A glutamate on one of the target's strands is the landmark of this site, its carboxylate ringed by histidines and a serine from the starting antibody's light chain. Around it lies a largely acidic surface with small hydrophobic patches. The target is the biotin carboxyl carrier protein of acetyl-CoA carboxylase from Actinomycetes, and the binder is an antibody Fv.

Target sequence: MATHEISTPLPGIFYRSPGPGKPPYVSEGDHVDAGQAIGLVEIMKQFSEVKSDVAGVIDEFVVDDLGEVDPGTVIAILTEDQ

Starting design: VH: QVQLQESGPGLVKPSETLSLTCTVSGFSISDYNWHWVRQAPGKGLEWLGVIYPNGNTNYNTPFTSRLTISVDTSKNQFSLKLSSVTAADTAVYYCARSFYGGMDHWGQGTLVTVSS VL: EIVLTQSPDFQSVTPKEKVTITCRASQSVSLLLHWYQQKPDQSPKLLIKHTTTLISGIPSRFSGSGSGTDFTLTINSLEAEDAATYYCQQSVFGLYTFGQGTKLEIK

The two are predicted to dock like this:
Amino acid sequence: MATHEISTPLPGIFYRSPGPGKPPYVSEGDHVDAGQAIGLVEIMKQFSEVKSDVAGVIDEFVVDDLGEVDPGTVIAILTEDQ
Amino acid sequence: QVQLQESGPGLVKPSETLSLTCTVSGFSISDYNWHWVRQAPGKGLEWLGVIYPNGNTNYNTPFTSRLTISVDTSKNQFSLKLSSVTAADTAVYYCARSFYGGMDHWGQGTLVTVSS
Amino acid sequence: EIVLTQSPDFQSVTPKEKVTITCRASQSVSLLLHWYQQKPDQSPKLLIKHTTTLISGIPSRFSGSGSGTDFTLTINSLEAEDAATYYCQQSVFGLYTFGQGTKLEIK
Repeated sequence: MATHEISTPLPGIFYRSPGPGKPPYVSEGDHVDAGQAIGLVEIMKQFSEVKSDVAGVIDEFVVDDLGEVDPGTVIAILTEDQ
Repeated sequence: QVQLQESGPGLVKPSETLSLTCTVSGFSISDYNWHWVRQAPGKGLEWLGVIYPNGNTNYNTPFTSRLTISVDTSKNQFSLKLSSVTAADTAVYYCARSFYGGMDHWGQGTLVTVSS
Repeated sequence: EIVLTQSPDFQSVTPKEKVTITCRASQSVSLLLHWYQQKPDQSPKLLIKHTTTLISGIPSRFSGSGSGTDFTLTINSLEAEDAATYYCQQSVFGLYTFGQGTKLEIK
């Protein structure tokens, strides 16, 4: 097993959900596929999905919902599938 | 105003099942990760297990065959059952919440003694 | 299995001194390392999450550093109320392992 960091190349505000009042894309303890969206980053009214580049289980989100991020900020830590 | 309160028998006989309940107020139990942690007298903290919002559980390796953690959303409670107890299971048992890292809310703890 | 080993197990300290406590993981935990304080007959209290993030309400004399396998909790100017047992805890691989604890006492 190996840990994997998901980070963002973009600065902005991180969102756990696709919109107000909607459920999060994923939660801690969920399995995700490679390419699966785990959140959004908003910069200057533009929204970009944050996607996992590996399949694995979300260990923890490092950035809270509505948290500020910079390029390279670690968003979440996963346990990668073998 | 978030409060966690452990409840259950303080004395359990060897070979029987230790059963505890954590009652949560101030937050919906369905939105967070919920843990049981214990501390034997004079010893350190020992994590037992977690239940996630999706209902999945992870248990610390020594407990995988004896431990069950479950949720009752209608009562906003989660519970611990530890089977086949021995004197080594005598400890203060804590319930705790985590979300976005770290266990940020803890119950007061309840002492459970395993004795004949 | 991940083992967290703290050093020292026990330290007698003088107020206003800088205190460091270390936590070593048997394998990388990335930045998922958290620190707790526990005073006698009390529940543990989260101080720092994700290696460096100070929890709201915790005095700024507490700080955390490190990554991967080697982590440090620092108390920059010890106060009498900081006498307690300190634990590190990791959260990778769906496990939530604690270190054995470090007890600080006031001289």

Binding is never measured here: every structure and effect comes from a structure prediction model. Antibody residues carry H: or L: for the heavy or light chain and are numbered sequentially along each, while target residues have no prefix. Each design is built on, and compared with, the best so far, called the template.

## Design 1

In CDR-H3, H:Phe99 only grazes Arg16 and Glu28. H:Tyr100 hydrogen-bonds to Arg16, lies against Arg16, Phe61, Asp64 and Asp65, and makes a backbone hydrogen bond to Glu28. What do H:F99G and H:Y100V do together?

Result: Predicted binding is greatly reduced. The antibody has no reliable placement on the target. Valine probably cannot replace the tyrosine's ring and hydroxyl, and glycine may loosen the loop, but the effects cannot be separated.

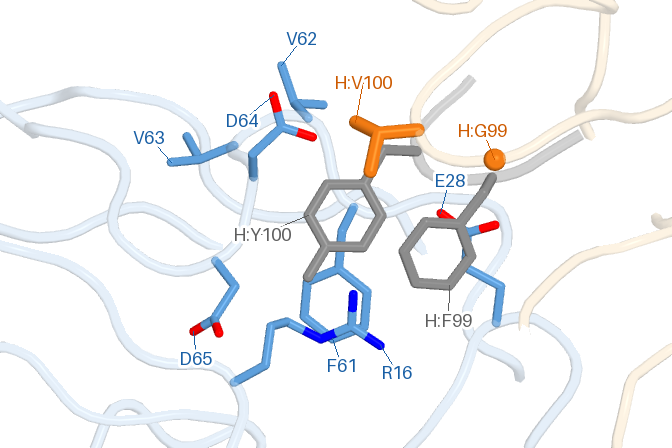
H:Y100V and H:F99G, with old side chains gray, new ones orange, and target residues including Arg16, Glu28 and Phe61 blue. Dashes in these pictures mark polar contacts in a single prediction; the discussion ignores those that don't recur across predictions.

## Design 2

H:Gly101 brushes Glu28 and Glu60, much as H:Phe99 brushes Arg16 and Glu28. How does H:F99N with H:G101A fare?

Result: Computed binding goes down sharply. No dependable pose emerges. These light contacts explain little, so the polar asparagine, the added methyl group or both may disturb the loop's shape.

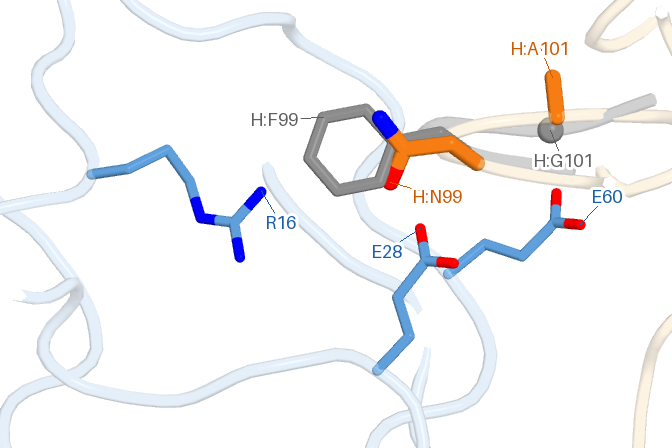
H:G101A and H:F99N beside Arg16, Glu28 and Glu60.

## Design 3

The framework residue L:Lys49 forms a salt bridge with Asp64. What follows from L:K49Y?

Result: The modelled interaction gets much weaker. The binding arrangement becomes uncertain. A neutral tyrosine cannot pair charges with Asp64, which is the likely cost, though its bulk may also matter.

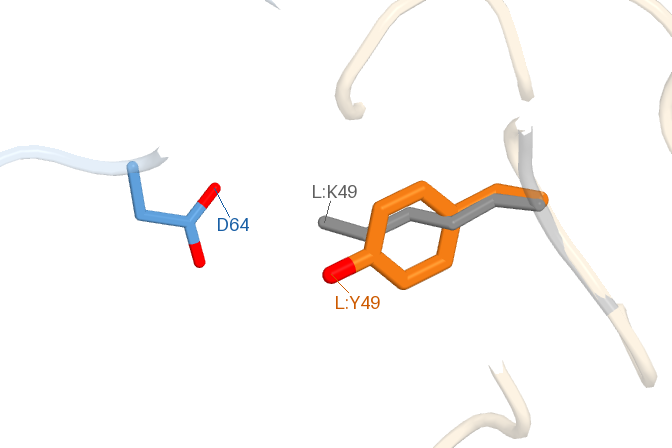
L:K49Y near Asp64, overlaid on the template's pose.

## Design 4

L:Tyr96 in CDR-L3 makes glancing contact with Asp59 and Glu60. What happens when L:Y96G removes its side chain?

Result: Predicted binding is essentially unchanged, and the template keeps its tyrosine. Glycine has no consistent contact with the target, so the ring apparently adds little to this interface.

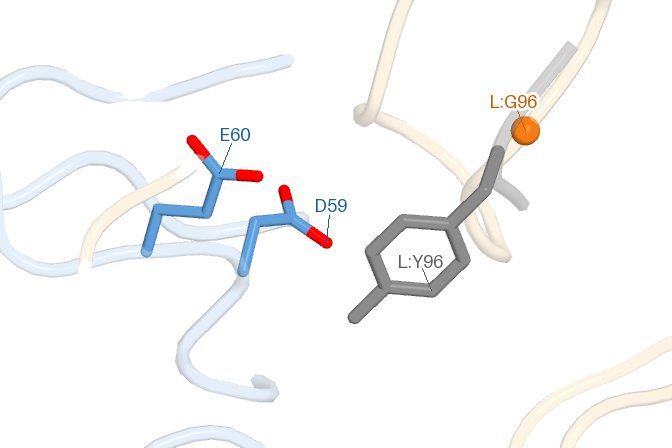
L:Y96G with Asp59 and Glu60.

## Design 5

H:Tyr100 sits by Arg16 and Phe61. L:Phe93 in CDR-L3 rests on Met1, Ala2, Thr3 and Thr79, its backbone hydrogen-bonding to Asp59 and Thr79. What is the effect of H:Y100W plus L:F93L?

Result: Predicted affinity is lower. Tryptophan keeps the packing and adds Val63, but lacks the hydrogen bond to Arg16. Leucine keeps the backbone bonds but no longer reaches Ala2, and elsewhere L:Leu31 loses Val62. Any of these losses could contribute.

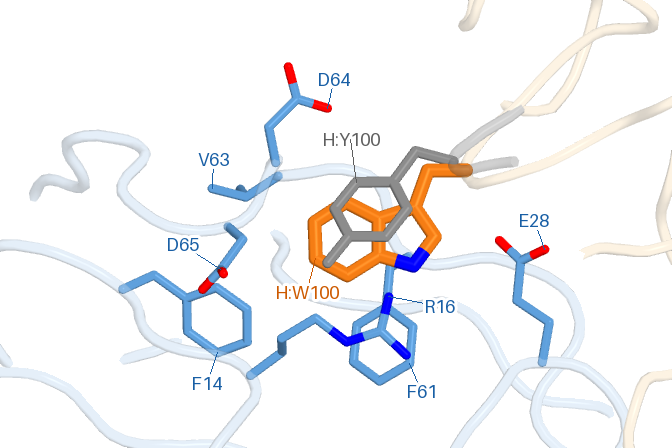
H:Y100W among Arg16, Phe61, Val63, Asp64 and Asp65.

## Design 6

L:Leu32 in CDR-L1 lies against Glu60 and Ile77, while L:Phe93 covers the target's N-terminus. How do L:L32W and L:F93W affect the complex?

Result: This design is expected to be a far weaker binder. Its position on the target is unresolved. One or both indole rings may be too large for the available space.

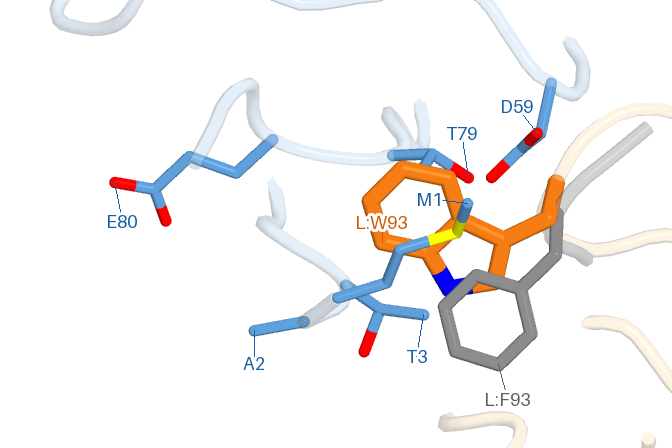
L:F93W near Met1, Ala2, Thr3 and Thr79, overlaid on the template's pose.

## Design 7

What does H:G101A do alone, at the glycine that skims Glu28 and Glu60?

Result: Computed binding goes down. Alanine retains only a faint contact with Glu60, and L:Leu31 slips off Val62. The loop may need glycine's small size or backbone freedom. The drop is milder than in design 2, suggesting that H:F99N also does harm there.

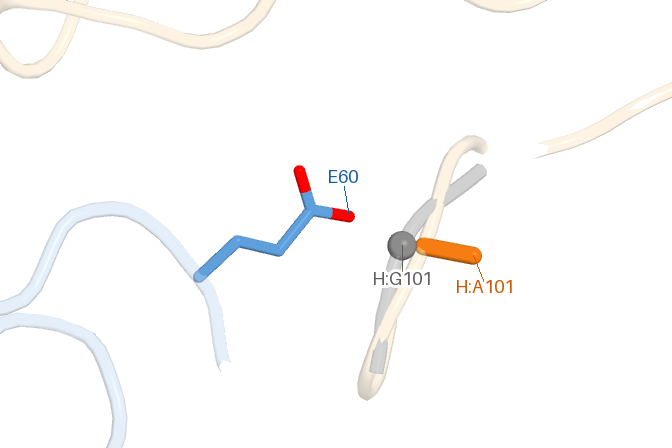
H:G101A next to Glu60.

## Design 8

H:Tyr52 in CDR-H2 lays its ring over Glu28 and Gly29. What comes of H:Y52T?

Result: Predicted affinity is much lower. No trustworthy pose remains. Gly29 leaves the target's backbone open to a flat ring, and threonine is probably too short to cover it.

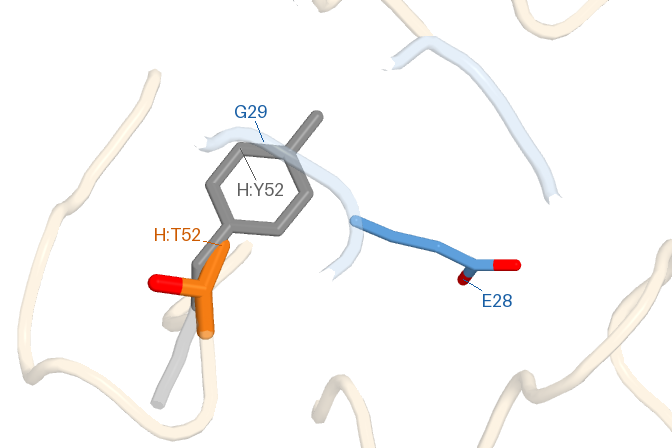
H:Y52T with Glu28 and Gly29.

## Design 9

L:Ser30 in CDR-L1 hydrogen-bonds to Glu5, and L:Lys49 pairs with Asp64. What if L:S30H and L:K49H put histidine at both positions?

Result: The modelled interaction gets far weaker. The new contacts cannot be read reliably. Histidine is shorter than lysine and mostly neutral, so a lost salt bridge would fit design 3, although L:S30H may share the blame.

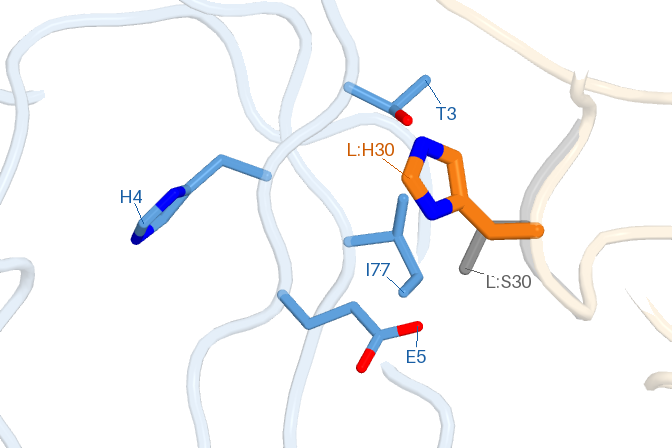
L:S30H near Thr3, His4, Glu5 and Ile77, overlaid on the template's pose.

## Design 10

H:Tyr100 touches Arg16, Phe61, Asp64 and Asp65, and L:Leu32 touches Glu60 and Ile77. How does the site respond to the charges of H:Y100E and L:L32R?

Result: Predicted binding is severely reduced. The complex has no well-defined arrangement. Each new charge has a potential partner, but the glutamate would also face acidic neighbours and the arginine hydrophobic Ile77. Repulsion and lost packing plausibly outweigh any pairing.

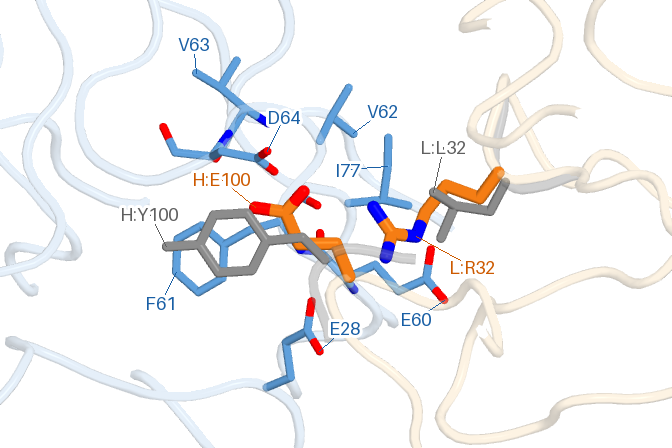
H:Y100E and L:L32R near Glu60, Phe61, Asp64 and Ile77, overlaid on the template's pose.

## Design 11

L:Leu32 leans on Glu60 and Ile77, whereas L:Thr51 in CDR-L2 has no lasting target contact. What do L:L32I and L:T51I bring?

Result: Predicted binding is greatly improved, and this design becomes the template. L:Ile32 meets the same residues as leucine, and L:Ile51 stays off the target, so these contacts do not explain the gain. A snugger fit or steadier light-chain loops are possible, but neither mutation can be credited alone.

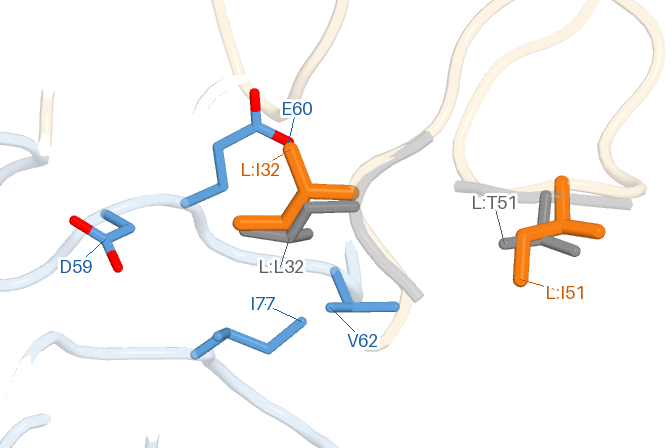
L:L32I and L:T51I with Asp59, Glu60, Val62 and Ile77.

## Design 12

H:Phe99 only just reaches Arg16 and Glu28. What happens with H:F99L?

Result: Computed binding goes up, and the mutation joins the template. Leucine settles against Glu28. Its branched side chain may fit better than the ring while keeping hydrophobic bulk that glycine and asparagine lack.

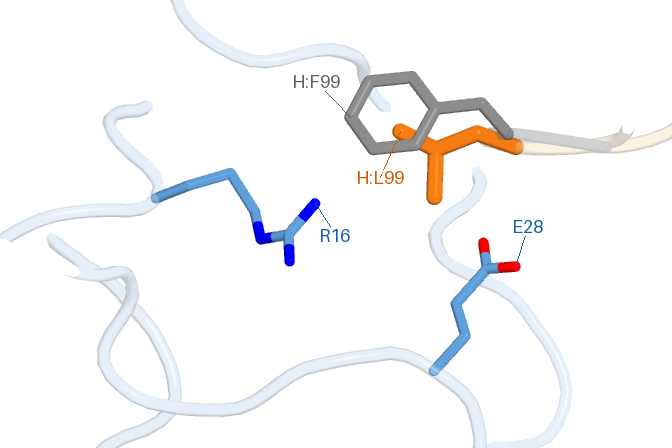
H:F99L beside Arg16 and Glu28.

## Design 13

In this template, L:Leu31 covers Val62, Val74 and Ile77, and the backbone of L:Gly94 hydrogen-bonds to Asp59. How does L:L31I with L:G94D compare?

Result: Predicted affinity is far lower. Isoleucine keeps the same partners, but L:Asp94 puts a negative charge close to Asp59 in place of the backbone bond. L:Ser30 also loses contact with Ile77. Repulsion is the likeliest cause, though it is not tested separately.

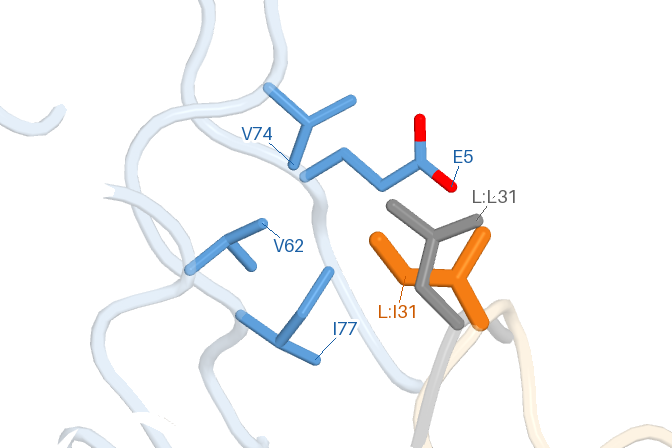
L:L31I among Glu5, Val62, Val74 and Ile77.

## Design 14

L:Phe93 spans Met1, Ala2, Thr3 and Thr79, here with a backbone hydrogen bond to Thr79. What does L:F93T do?

Result: The modelled interaction gets much weaker. Threonine makes backbone bonds to Asp59 and Thr79, but its packing shrinks to Met1. Backbone bonding apparently cannot make up for the ring's broad coverage.

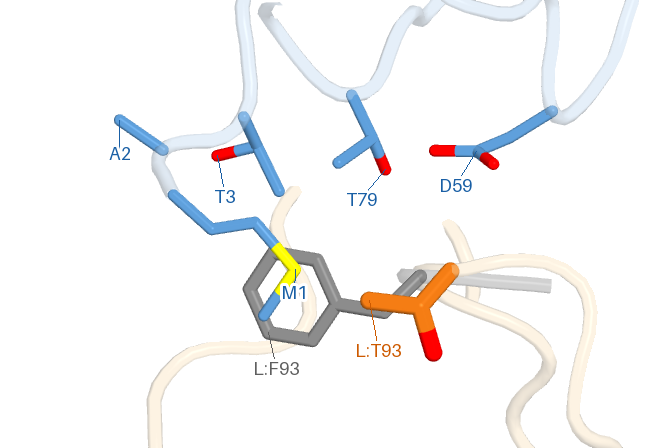
L:F93T with Met1, Ala2, Thr3, Asp59 and Thr79.

## Design 15

H:Asp104 in CDR-H3 has no regular target contact, while L:Ser91 in CDR-L3 hydrogen-bonds to Glu60. What is the outcome of H:D104N with L:S91G?

Result: This design is expected to be a stronger binder, and both mutations enter the template. L:Gly91 gives up the Glu60 bond and merely grazes Asp59, but L:Phe93 regains its backbone bond to Asp59. H:Asn104 remains out of contact. Glycine may let the loop settle, and removing a negative charge may suit this acidic target; either could be responsible.

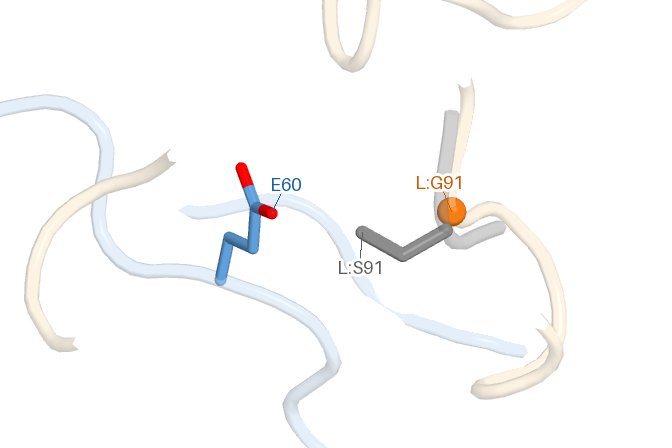
L:S91G next to Glu60.

## Design 16

L:Leu31 rests on Val62, Val74 and Ile77, and L:Phe93 on the target's N-terminus and Thr79. What follows from L:L31D and L:F93W?

Result: Computed binding goes down steeply. No convincing pose is found. Aspartate is probably ill suited to the hydrophobic patch, and tryptophan may crowd its site, as suspected in design 6.

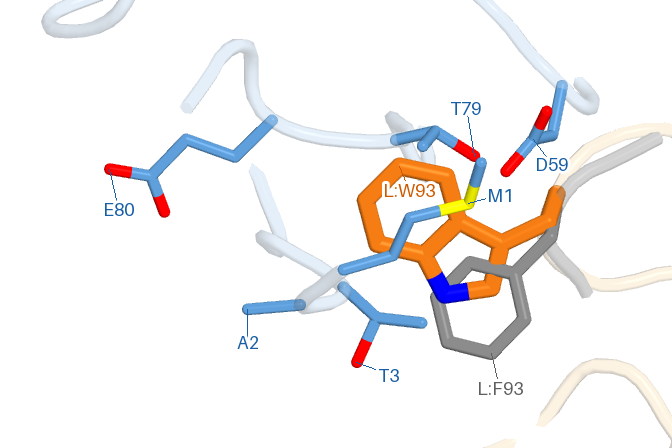
L:F93W near Met1, Thr3, Asp59 and Thr79, overlaid on the template's pose.

## What do the predictions favor?

Design 15 is the best overall, with much higher predicted affinity than the start. It carries H:F99L, H:D104N, L:L32I, L:T51I and L:S91G.

Final design: VH: QVQLQESGPGLVKPSETLSLTCTVSGFSISDYNWHWVRQAPGKGLEWLGVIYPNGNTNYNTPFTSRLTISVDTSKNQFSLKLSSVTAADTAVYYCARSLYGGMNHWGQGTLVTVSS VL: EIVLTQSPDFQSVTPKEKVTITCRASQSVSLILHWYQQKPDQSPKLLIKHITTLISGIPSRFSGSGSGTDFTLTINSLEAEDAATYYCQQGVFGLYTFGQGTKLEIK

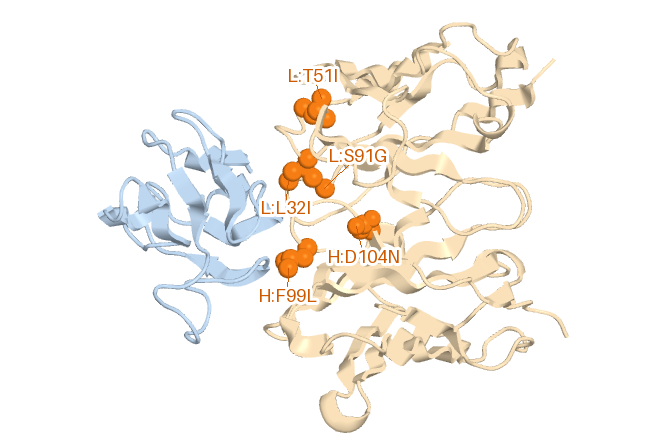
The final complex, with the target pale blue, the binder pale orange, and side chains that differ from the start as orange spheres.

The predictions favor keeping well-placed aromatic rings: H:Tyr52 over Glu28 and Gly29, L:Phe93 across the target's N-terminus, and H:Tyr100 by Arg16 and Phe61. Single mutations support the first two, while the case for H:Tyr100 rests on its contacts and on paired mutations.

Medium-sized aliphatic side chains suit the other packing positions, with L:Leu31 on Val62, Val74 and Ile77, L:Ile32 on Glu60 and Ile77, and H:Leu99 on Glu28. The target's carboxylates call for positive charge or hydrogen-bond donors: L:Lys49 for Asp64, L:His34 and L:His50 for Glu60, L:Ser30 for Glu5, H:Asn33 for Glu28 and H:Asn54 for Asp30. H:Gly101, and probably L:Gly94, are best left small. The gains from L:Ile32 with L:Ile51, and from H:Asn104 with L:Gly91, are supported only as pairs.

The predictions argue against trading the main rings for short side chains or giving up the lysine at Asp64. Less certainly, since the evidence comes from paired mutations, they also disfavor tryptophan at the packing positions tried and new negative charges beside the target's acidic or hydrophobic residues.